# A nanobody against a DUF6894 family protein

The binder covers a surface where a helix lies beside beta strands, offering hydrophobic side chains, an exposed stretch of backbone and, at the helix's end, several charged residues. This surface belongs to a DUF6894 family protein from an unclassified Methylobacterium. Every structure and binding effect described here is computed, not measured.

Target sequence: MRYFFDVHAGSLSDWDDVGIFVKDLDDAVSHATYMLAVVLGDIDRLGGDRHAVIMIRDSSGIPIATVKGHGREEPRVIFSLRR

Starting nanobody: QVQLQESGGGLVQAGGSLRLSCAASGSSLSDLSVGWYRQAPGKQRELVAHSLVLGIRLYADSVKGRFTISRDNAKNTVYLQMNSLKPEDTAVYYCNANEPDDDPDEIDYWGQGTQVTVSS

In silico complex, binder last:
């Protein structure tokens, strides 16, 4: 399935127009968690607040999960409720 | 060991476009994080666009929708396409590359910069 991975890190961001094909949502969350680690590893170069968010959108572009991190804390996964 | 050379800067009128290039020698950029920074007179250097591993791209809000970072691994080069340029984009633009984040001996590589001047 194709998922989109939007990134927010301080005043920097990207909205993913390409997406990545992965097996399922669990794999998408694993991918987003790895992205979060990469982003947090670089964010200190700008003197940022060490906060980053990866938003996972489904194939229709609807947000379905968020992976949040701050510094060295354990990442948190928050699943969106449909509205 | 990695040497970075920026090119493509110059004088352009507002609304115009430029493409900056950052060519590397000595080692491959394919496994490095590469960013474009800029510094205007009297201001702190700021990150404008960053191409991380995994195809992650980040942009400052002031350039989102106008600037695009891209890579050409065959040419060992990273580009910054700059469209709809404004006078406030005037700065020296620097290319930066860094090694993966877990190396205790990591070294940042910086180019010498290329001047971009946007006239009104």
């Amino acid at each position: 399935m194709r998922y989109f991975f939007d990134v927010h890190a301080g005043s920097l961001s990207d909205w993913d127009d390409v997406g990545i094909f992965v097996k399922d949502l669990d794999d998408a969350v694993s991918h987003a968690t790895y992205m979060l680690a990469v982003v947090l590893g670089d964010i200190d170069r700008l003197g940022g607040d060490r906060h980053a968010v990866i938003m996972i959108r489904d194939s229709s572009g609807i947000p379905i999960a968020t992976v949040k991190g701050h510094g060295r804390e354990e990442p948190r996964v928050i699943f969106s409720l449909r509205r | 060991q990695v040497q970075l050379q920026e090119s493509g800067g110059g004088l352009v009128q507002a609304g115009g476009s430029l493409r900056l290039s950052c060519a590397a020698s000595g080692s491959s950029l394919s496994d490095l994080s590469v960013g474009w920074y800029r510094q205007a007179p009297g201001k702190q250097r700021e990150l404008v666009a960053h191409s991380l591993v995994l195809g992650i791209r980040l942009y400052a809000d002031s350039v989102k929708g106008r600037f695009t970072i891209s890579r050409d691994n065959a040419k060992n080069t990273v580009y910054l396409q700059m469209n709809s340029l404004k006078p406030e984009d005037t700065a020296v633009y620097y290319c930066n590359a860094n090694e993966p984040d877990d190396d205790p001996d990591e070294i940042d590589y910086w180019g010498q910069g290329t001047q971009v001047t946007v006239s009104s």

Numbering runs sequentially along each chain, without an antibody scheme. Each trial is compared with the parent sequence, the best design so far, and its replacements are kept only where stated.

## CDR2 across the strands and helix

Trial 1. The binder's Leu58, in CDR2, rests against target Val7, Leu12 and Ser13. What's the verdict on Leu58Ile?

Prediction: Unfavourable, with weaker binding. The variant cannot be placed reliably on the target. Isoleucine is as large as leucine but branches nearer the backbone, so shape probably matters here.

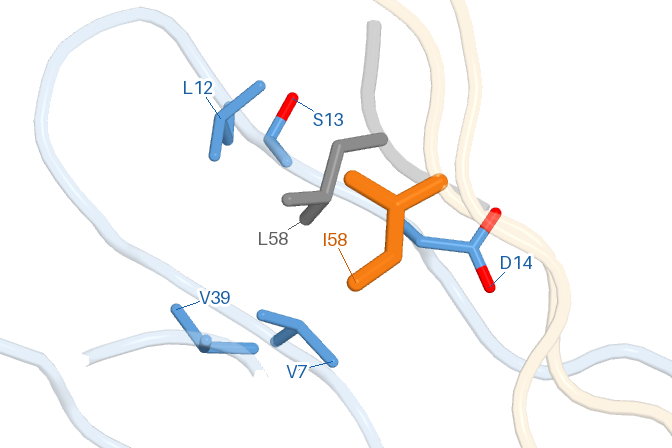
Leu58Ile, with the old side chain gray, the new one orange, and target Val7, Leu12, Ser13, Asp14 and Val39 blue. Dashes in these pictures mark polar contacts in a single prediction; a bond that most other predictions lack is treated as absent in the text.

Trial 2. The binder's Val53, in CDR2, touches Val38 on the target helix. Does Val53Phe impair binding?

Prediction: No; binding is left intact. The ring only grazes Val38, so its extra surface apparently goes unused.

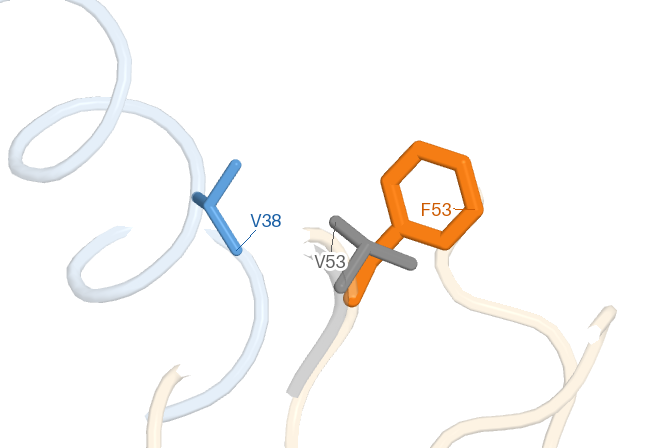
Val53Phe beside target Val38.

Trial 3. Leu58Asn puts an amide where the binder's leucine meets target Val7, Leu12 and Ser13. Does it help, hurt or make no difference?

Prediction: It hurts badly. No dependable bound structure emerges. A polar amide is costly to strip of water and probably makes a poor partner for this largely hydrophobic patch.

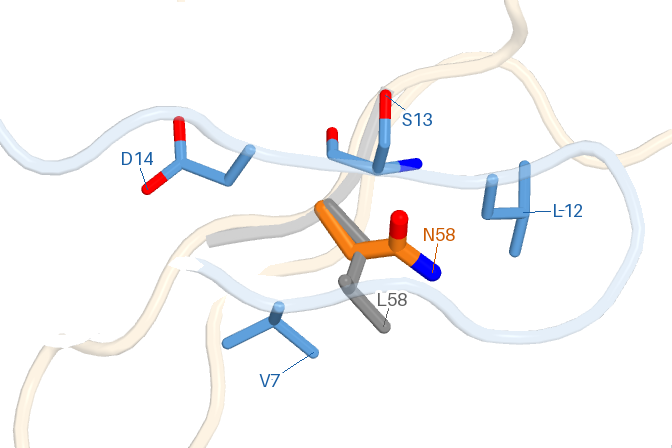
Leu58Asn laid onto the parent's pose, with target Val7, Leu12, Ser13 and Asp14.

## CDR2 and CDR3, from the strand edge to the helix's end

Trial 4. The binder's Arg57, in CDR2, skims target Ser13 and Asp14, while its Asn98, in CDR3, leans on target Arg45. How does Arg57Lys with Asn98Arg look for binding?

Prediction: Unremarkable, with binding about unchanged. Lys57 stays peripheral. Arg98 forms a salt bridge with target Asp42 but lies against the positive Arg45, so attraction and repulsion may cancel. Elsewhere, binder Asp61 gains a backbone hydrogen bond with target Ser11, and binder Leu54 leaves target Met35.

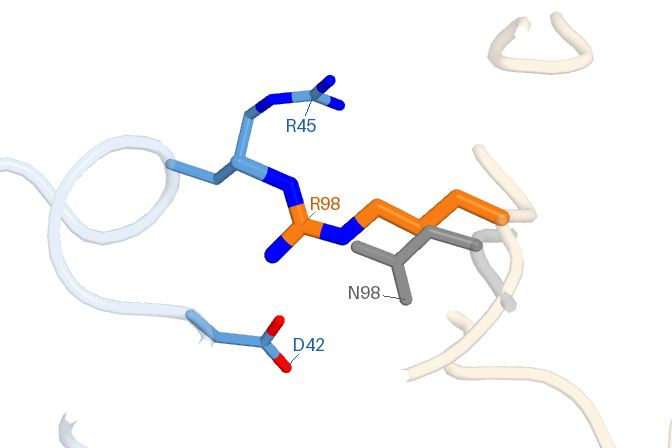
Asn98Arg with target Asp42 and Arg45.

Trial 5. The binder's Leu58 covers target Val7, Leu12 and Ser13, and its Tyr59 pairs backbone to backbone with Ser13. After Leu58Ile and Tyr59Lys, does it bind more or less avidly?

Prediction: Less avidly, it seems. The bound arrangement is too uncertain to read. Leu58Ile is unfavourable by itself, so the lysine need not be responsible.

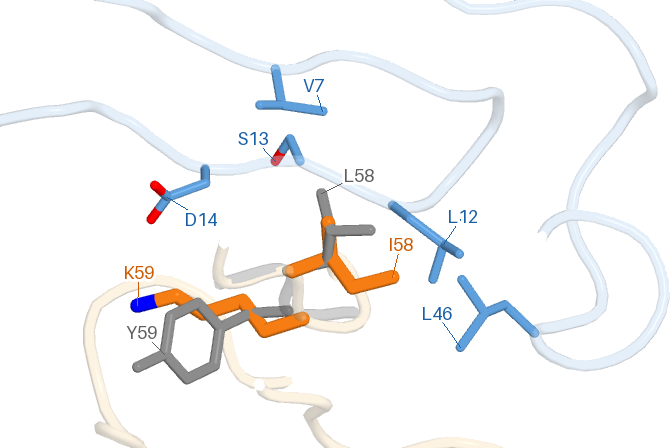
Leu58Ile and Tyr59Lys with target Val7, Leu12, Ser13, Asp14 and Leu46.

Trial 6. The binder's Val53 sits against target Val38. What's the verdict on Val53Ala?

Prediction: Favourable: binding improves, and Ala53 enters the parent sequence. Alanine still reaches Val38, so a methyl group seems sufficient, though the contacts do not explain the gain.

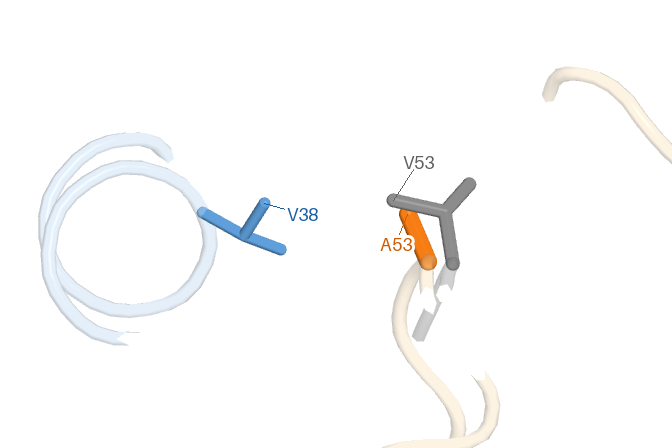
Val53Ala beside target Val38.

Trial 7. The binder's Leu58 now touches target Leu46 as well as Val7, Leu12 and Ser13, and its Tyr59 keeps the backbone bond to Ser13. Does Leu58Phe with Tyr59Trp impair binding?

Prediction: Yes, binding is impaired. The nanobody sits differently, with Phe58 against target Val7, Asp14, Met35 and Val39, and Trp59 hardly reaching Ser13. The larger rings together may be incompatible with the backbone pairing.

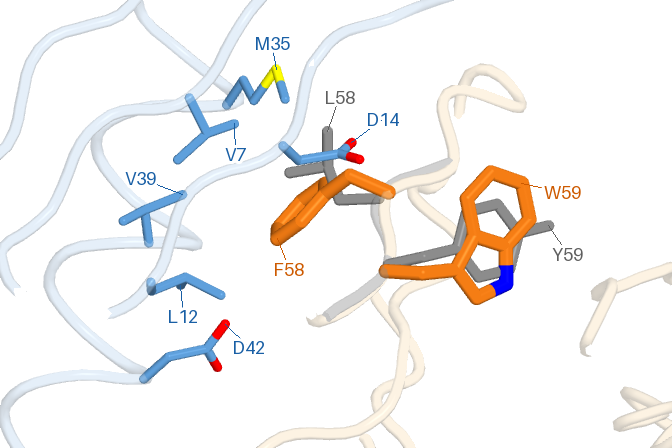
Leu58Phe and Tyr59Trp, the parent laid onto the new pose, with target Val7, Leu12, Asp14, Met35, Val39 and Asp42.

Trial 8. The binder's Leu52, in CDR2, contacts target Val39 and Asp42, while its Asp102, in CDR3, has no lasting partner. Rate Leu52Thr with Asp102Thr: helps, hurts or neutral?

Prediction: Helps, and both replacements are kept. Thr52 lies against target Val38 and Val39, and Thr102 hydrogen-bonds to target Arg45 through backbone and side chain. Binder His50 now touches target Asp42, binder Asn98 switches its hydrogen bond from Arg45 to Asp42, and binder Leu54 loses target Met35. The new hold on Arg45 is a plausible cause, but neither replacement can be credited alone.

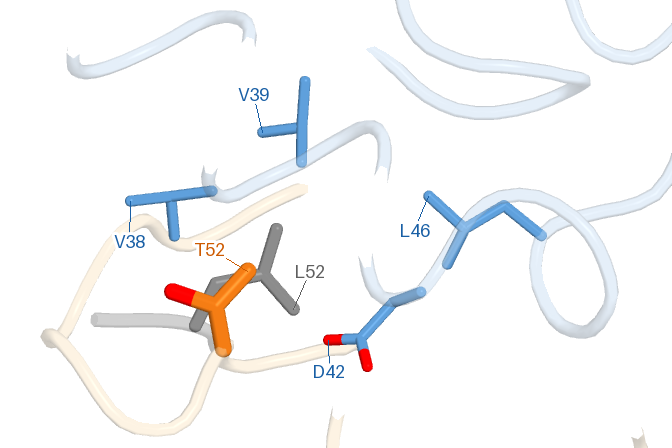
Leu52Thr with target Val38, Val39, Asp42 and Leu46.

Trial 9. The binder's Ile56, in CDR2, nestles among target Met35, Val38 and Val39, and its Asp103, in CDR3, makes a backbone hydrogen bond to target Arg45. How do Ile56Thr and Asp103Glu look together?

Prediction: Poor; binding deteriorates. Thr56 touches target Val7 and Val39, while Glu103 finds no regular partner. Binder Ser33 and Asn98 lose their hydrogen bonds to target Asp42, and binder Leu47 leaves target Leu46. Reduced hydrophobic cover on the helix may contribute, though the replacements' effects cannot be separated.

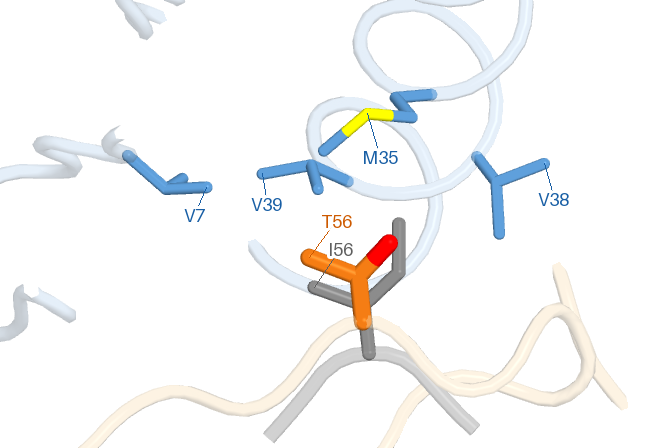
Ile56Thr with target Val7, Met35, Val38 and Val39.

## CDR3 and the charged patch

Trial 10. The binder's Asn98 hydrogen-bonds to target Asp42 and rests on Arg45. After Asn98Phe, does the nanobody bind more or less avidly?

Prediction: More avidly, it seems, and Phe98 joins the parent sequence. The ring lies against both Asp42 and Arg45. A broad, uncharged aromatic face suits arginine, which may outweigh losing both the hydrogen bond and binder His50's packing against Asp42.

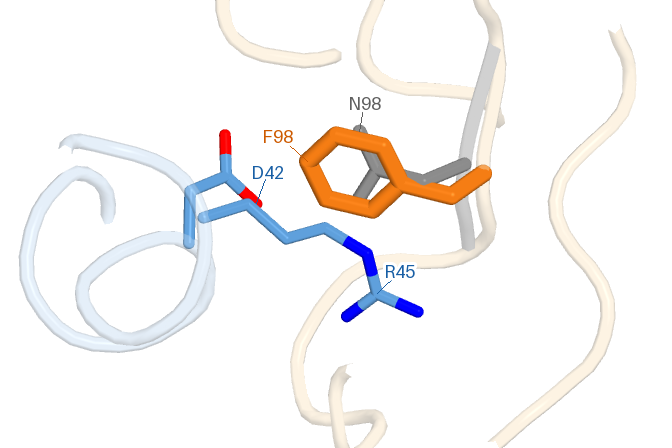
Asn98Phe with target Asp42 and Arg45.

Trial 11. The binder's Asp103 makes its backbone bond to target Arg45 but sits near the similarly charged target Asp44. Binder Ile107 has no consistent target contact. What's the verdict on Asp103Pro with Ile107Glu?

Prediction: Neutral. Binding is essentially unchanged. Pro103 keeps the bond, Glu107 stays unengaged, and binder His50 loses target Leu12. A backbone contact may tolerate a different side chain, and removing the repulsion brings no evident net benefit.

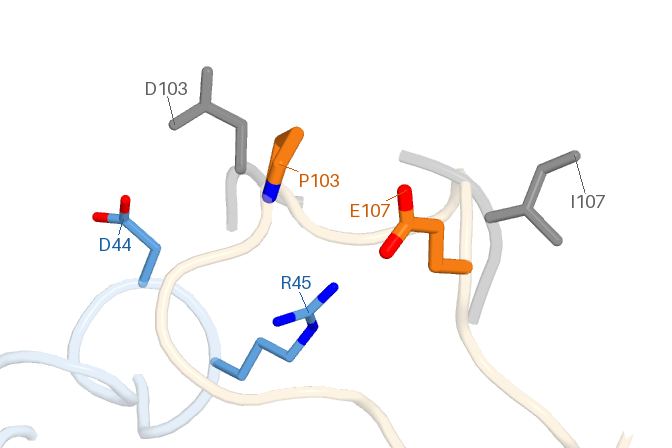
Asp103Pro and Ile107Glu with target Asp44 and Arg45.

Trial 12. The binder's Thr102 holds target Arg45 through backbone and side-chain hydrogen bonds. Does Thr102Ser impair binding?

Prediction: No; binding is preserved. Serine bonds in the same way, suggesting that threonine's methyl group is dispensable. Binder Asp103 also no longer sits close to target Asp44.

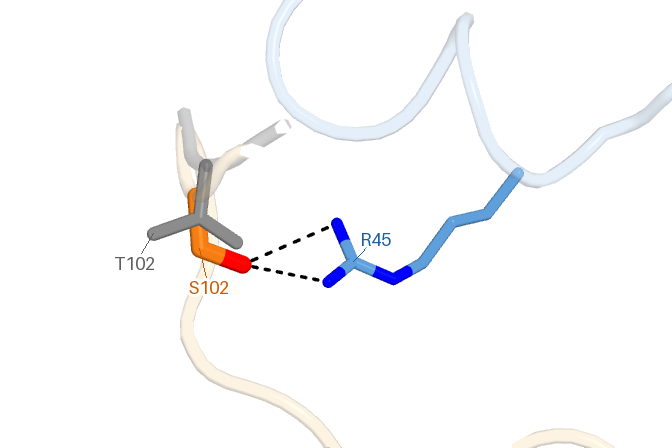
Thr102Ser beside target Arg45.

Trial 13. The binder's Glu99 makes no sustained contact with the target. Rate Glu99Asn: helps, hurts or neutral?

Prediction: Hurts. Asn99 gains a backbone hydrogen bond to target Arg45, but binder Asp101 loses its backbone bond with target Gly41. Binder Thr52 shifts from target Val39 to Asp42, and binder His50 leaves target Leu12. An indirect effect on loop shape is possible, though no single contact establishes the cause.

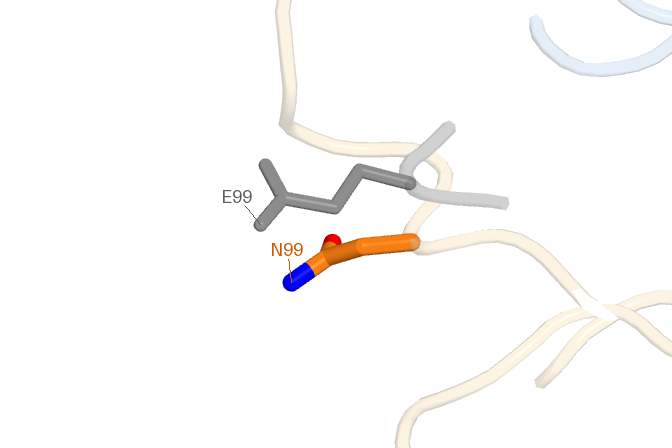
Glu99Asn, with no target residue close enough to draw.

Trial 14. The binder's Asp101 and Asp103 make backbone bonds with target Gly41 and Arg45 respectively, with Asp103 near target Asp44. How does Asp101Glu with Asp103Pro look?

Prediction: Unremarkable, with binding much the same. Glu101 keeps the bond and also presses against Gly41, while Pro103 only brushes Arg45. Binder Ile56 gains target Val7 and binder His50 loses target Leu12, so small gains and losses may balance.

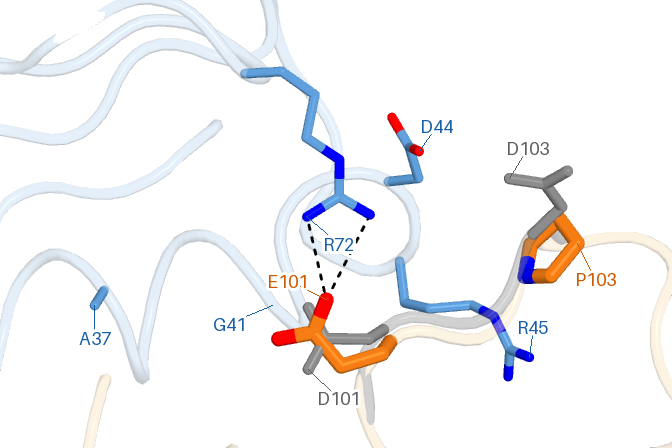
Asp101Glu and Asp103Pro with target Ala37, Gly41, Asp44, Arg45 and Arg72.

Trial 15. The binder's Glu99 lacks a stable target partner, while its Asp103 bonds to target Arg45 near Asp44. After Glu99Asn and Asp103Pro, is binding more or less avid?

Prediction: Less avid, it seems. Both new residues merely graze Arg45. Binder Asp101 and His50 again lose target Gly41 and Leu12, and binder Thr52 again trades target Val39 for Asp42, although binder Leu58 gains target Ala9. The resemblance to trial 13 points toward Glu99Asn.

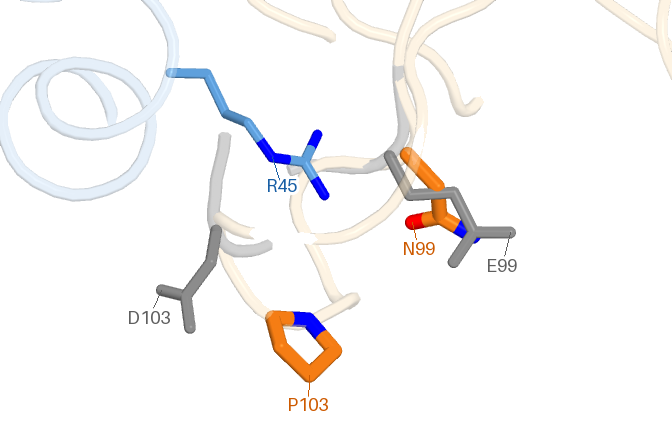
Glu99Asn and Asp103Pro, the parent laid onto the new pose, with target Arg45.

Trial 16. Neither Glu99 nor Ile107 of the binder steadily engages the target. What's the verdict on Glu99Asn with Ile107Asp?

Prediction: Neutral, with binding about level. Neither new residue engages the target, yet binder Asp101 loses its bond to target Gly41, and binder Thr102 its bonds to target Arg45. The contacts do not explain why Asn99 is tolerated here.

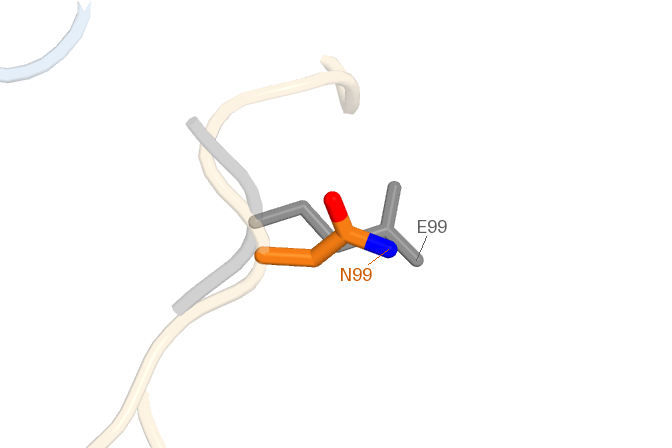
Glu99Asn, with no target residue within drawing distance.

Trial 17. Ile107Asp alone puts a charge at a binder position with no regular target contact. Does it impair binding?

Prediction: No; binding is left intact. Asp107 likewise finds no partner, which probably explains the tolerance. Binder Pro104 gains contact with target Arg45.

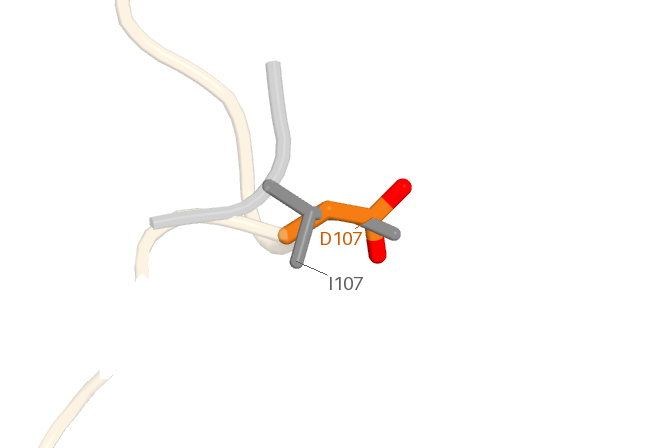
Ile107Asp, with no target residue near enough to show.

## The whole interface

The best design comes from trial 10 and carries Leu52Thr, Val53Ala, Asn98Phe and Asp102Thr. Its predicted binding is far better than that of the starting nanobody, and its interface is modelled with confidence.

Final sequence: QVQLQESGGGLVQAGGSLRLSCAASGSSLSDLSVGWYRQAPGKQRELVAHSTALGIRLYADSVKGRFTISRDNAKNTVYLQMNSLKPEDTAVYYCNAFEPDTDPDEIDYWGQGTQVTVSS

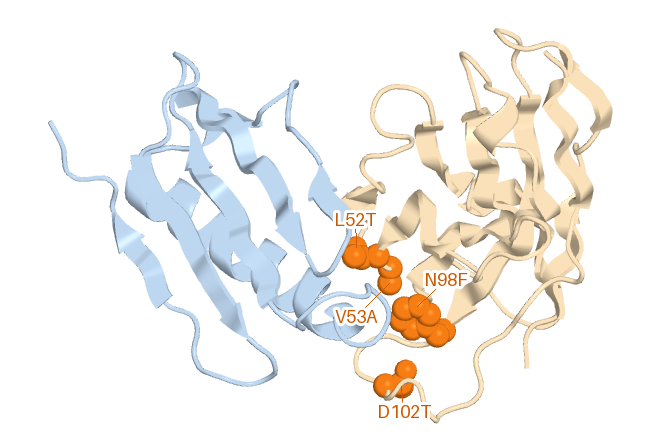
The final complex, with the target pale blue, the binder pale orange and the side chains that differ from the start as orange spheres.

Along the target's strands, the predictions favour leucine at binder position 58, against target Val7 and Leu12, with binder Tyr59 and Lys64 bonding to target Ser13. Binder Leu47 and His50 cover target Leu12 and Leu46. On the helix, they favour the binder's hydrophobic Ile56 and Leu54 beside a small Ala53, with Thr52 supported only in combination with Thr102.

At the charged patch, they favour an aromatic ring at binder position 98 and a small hydroxyl side chain, threonine or serine, at 102, both engaging target Arg45. Binder Asp108 adds a salt bridge to Arg45, and binder Ser33 and His50 hydrogen-bond to target Asp42. Binder position 107 tolerates acidic residues without benefit.

In the binder, the predictions argue against isoleucine or asparagine at 58, larger rings at 58 and 59 together, and Ile56Thr paired with Asp103Glu. They also favour keeping Glu99, although it has no steady hold on the target.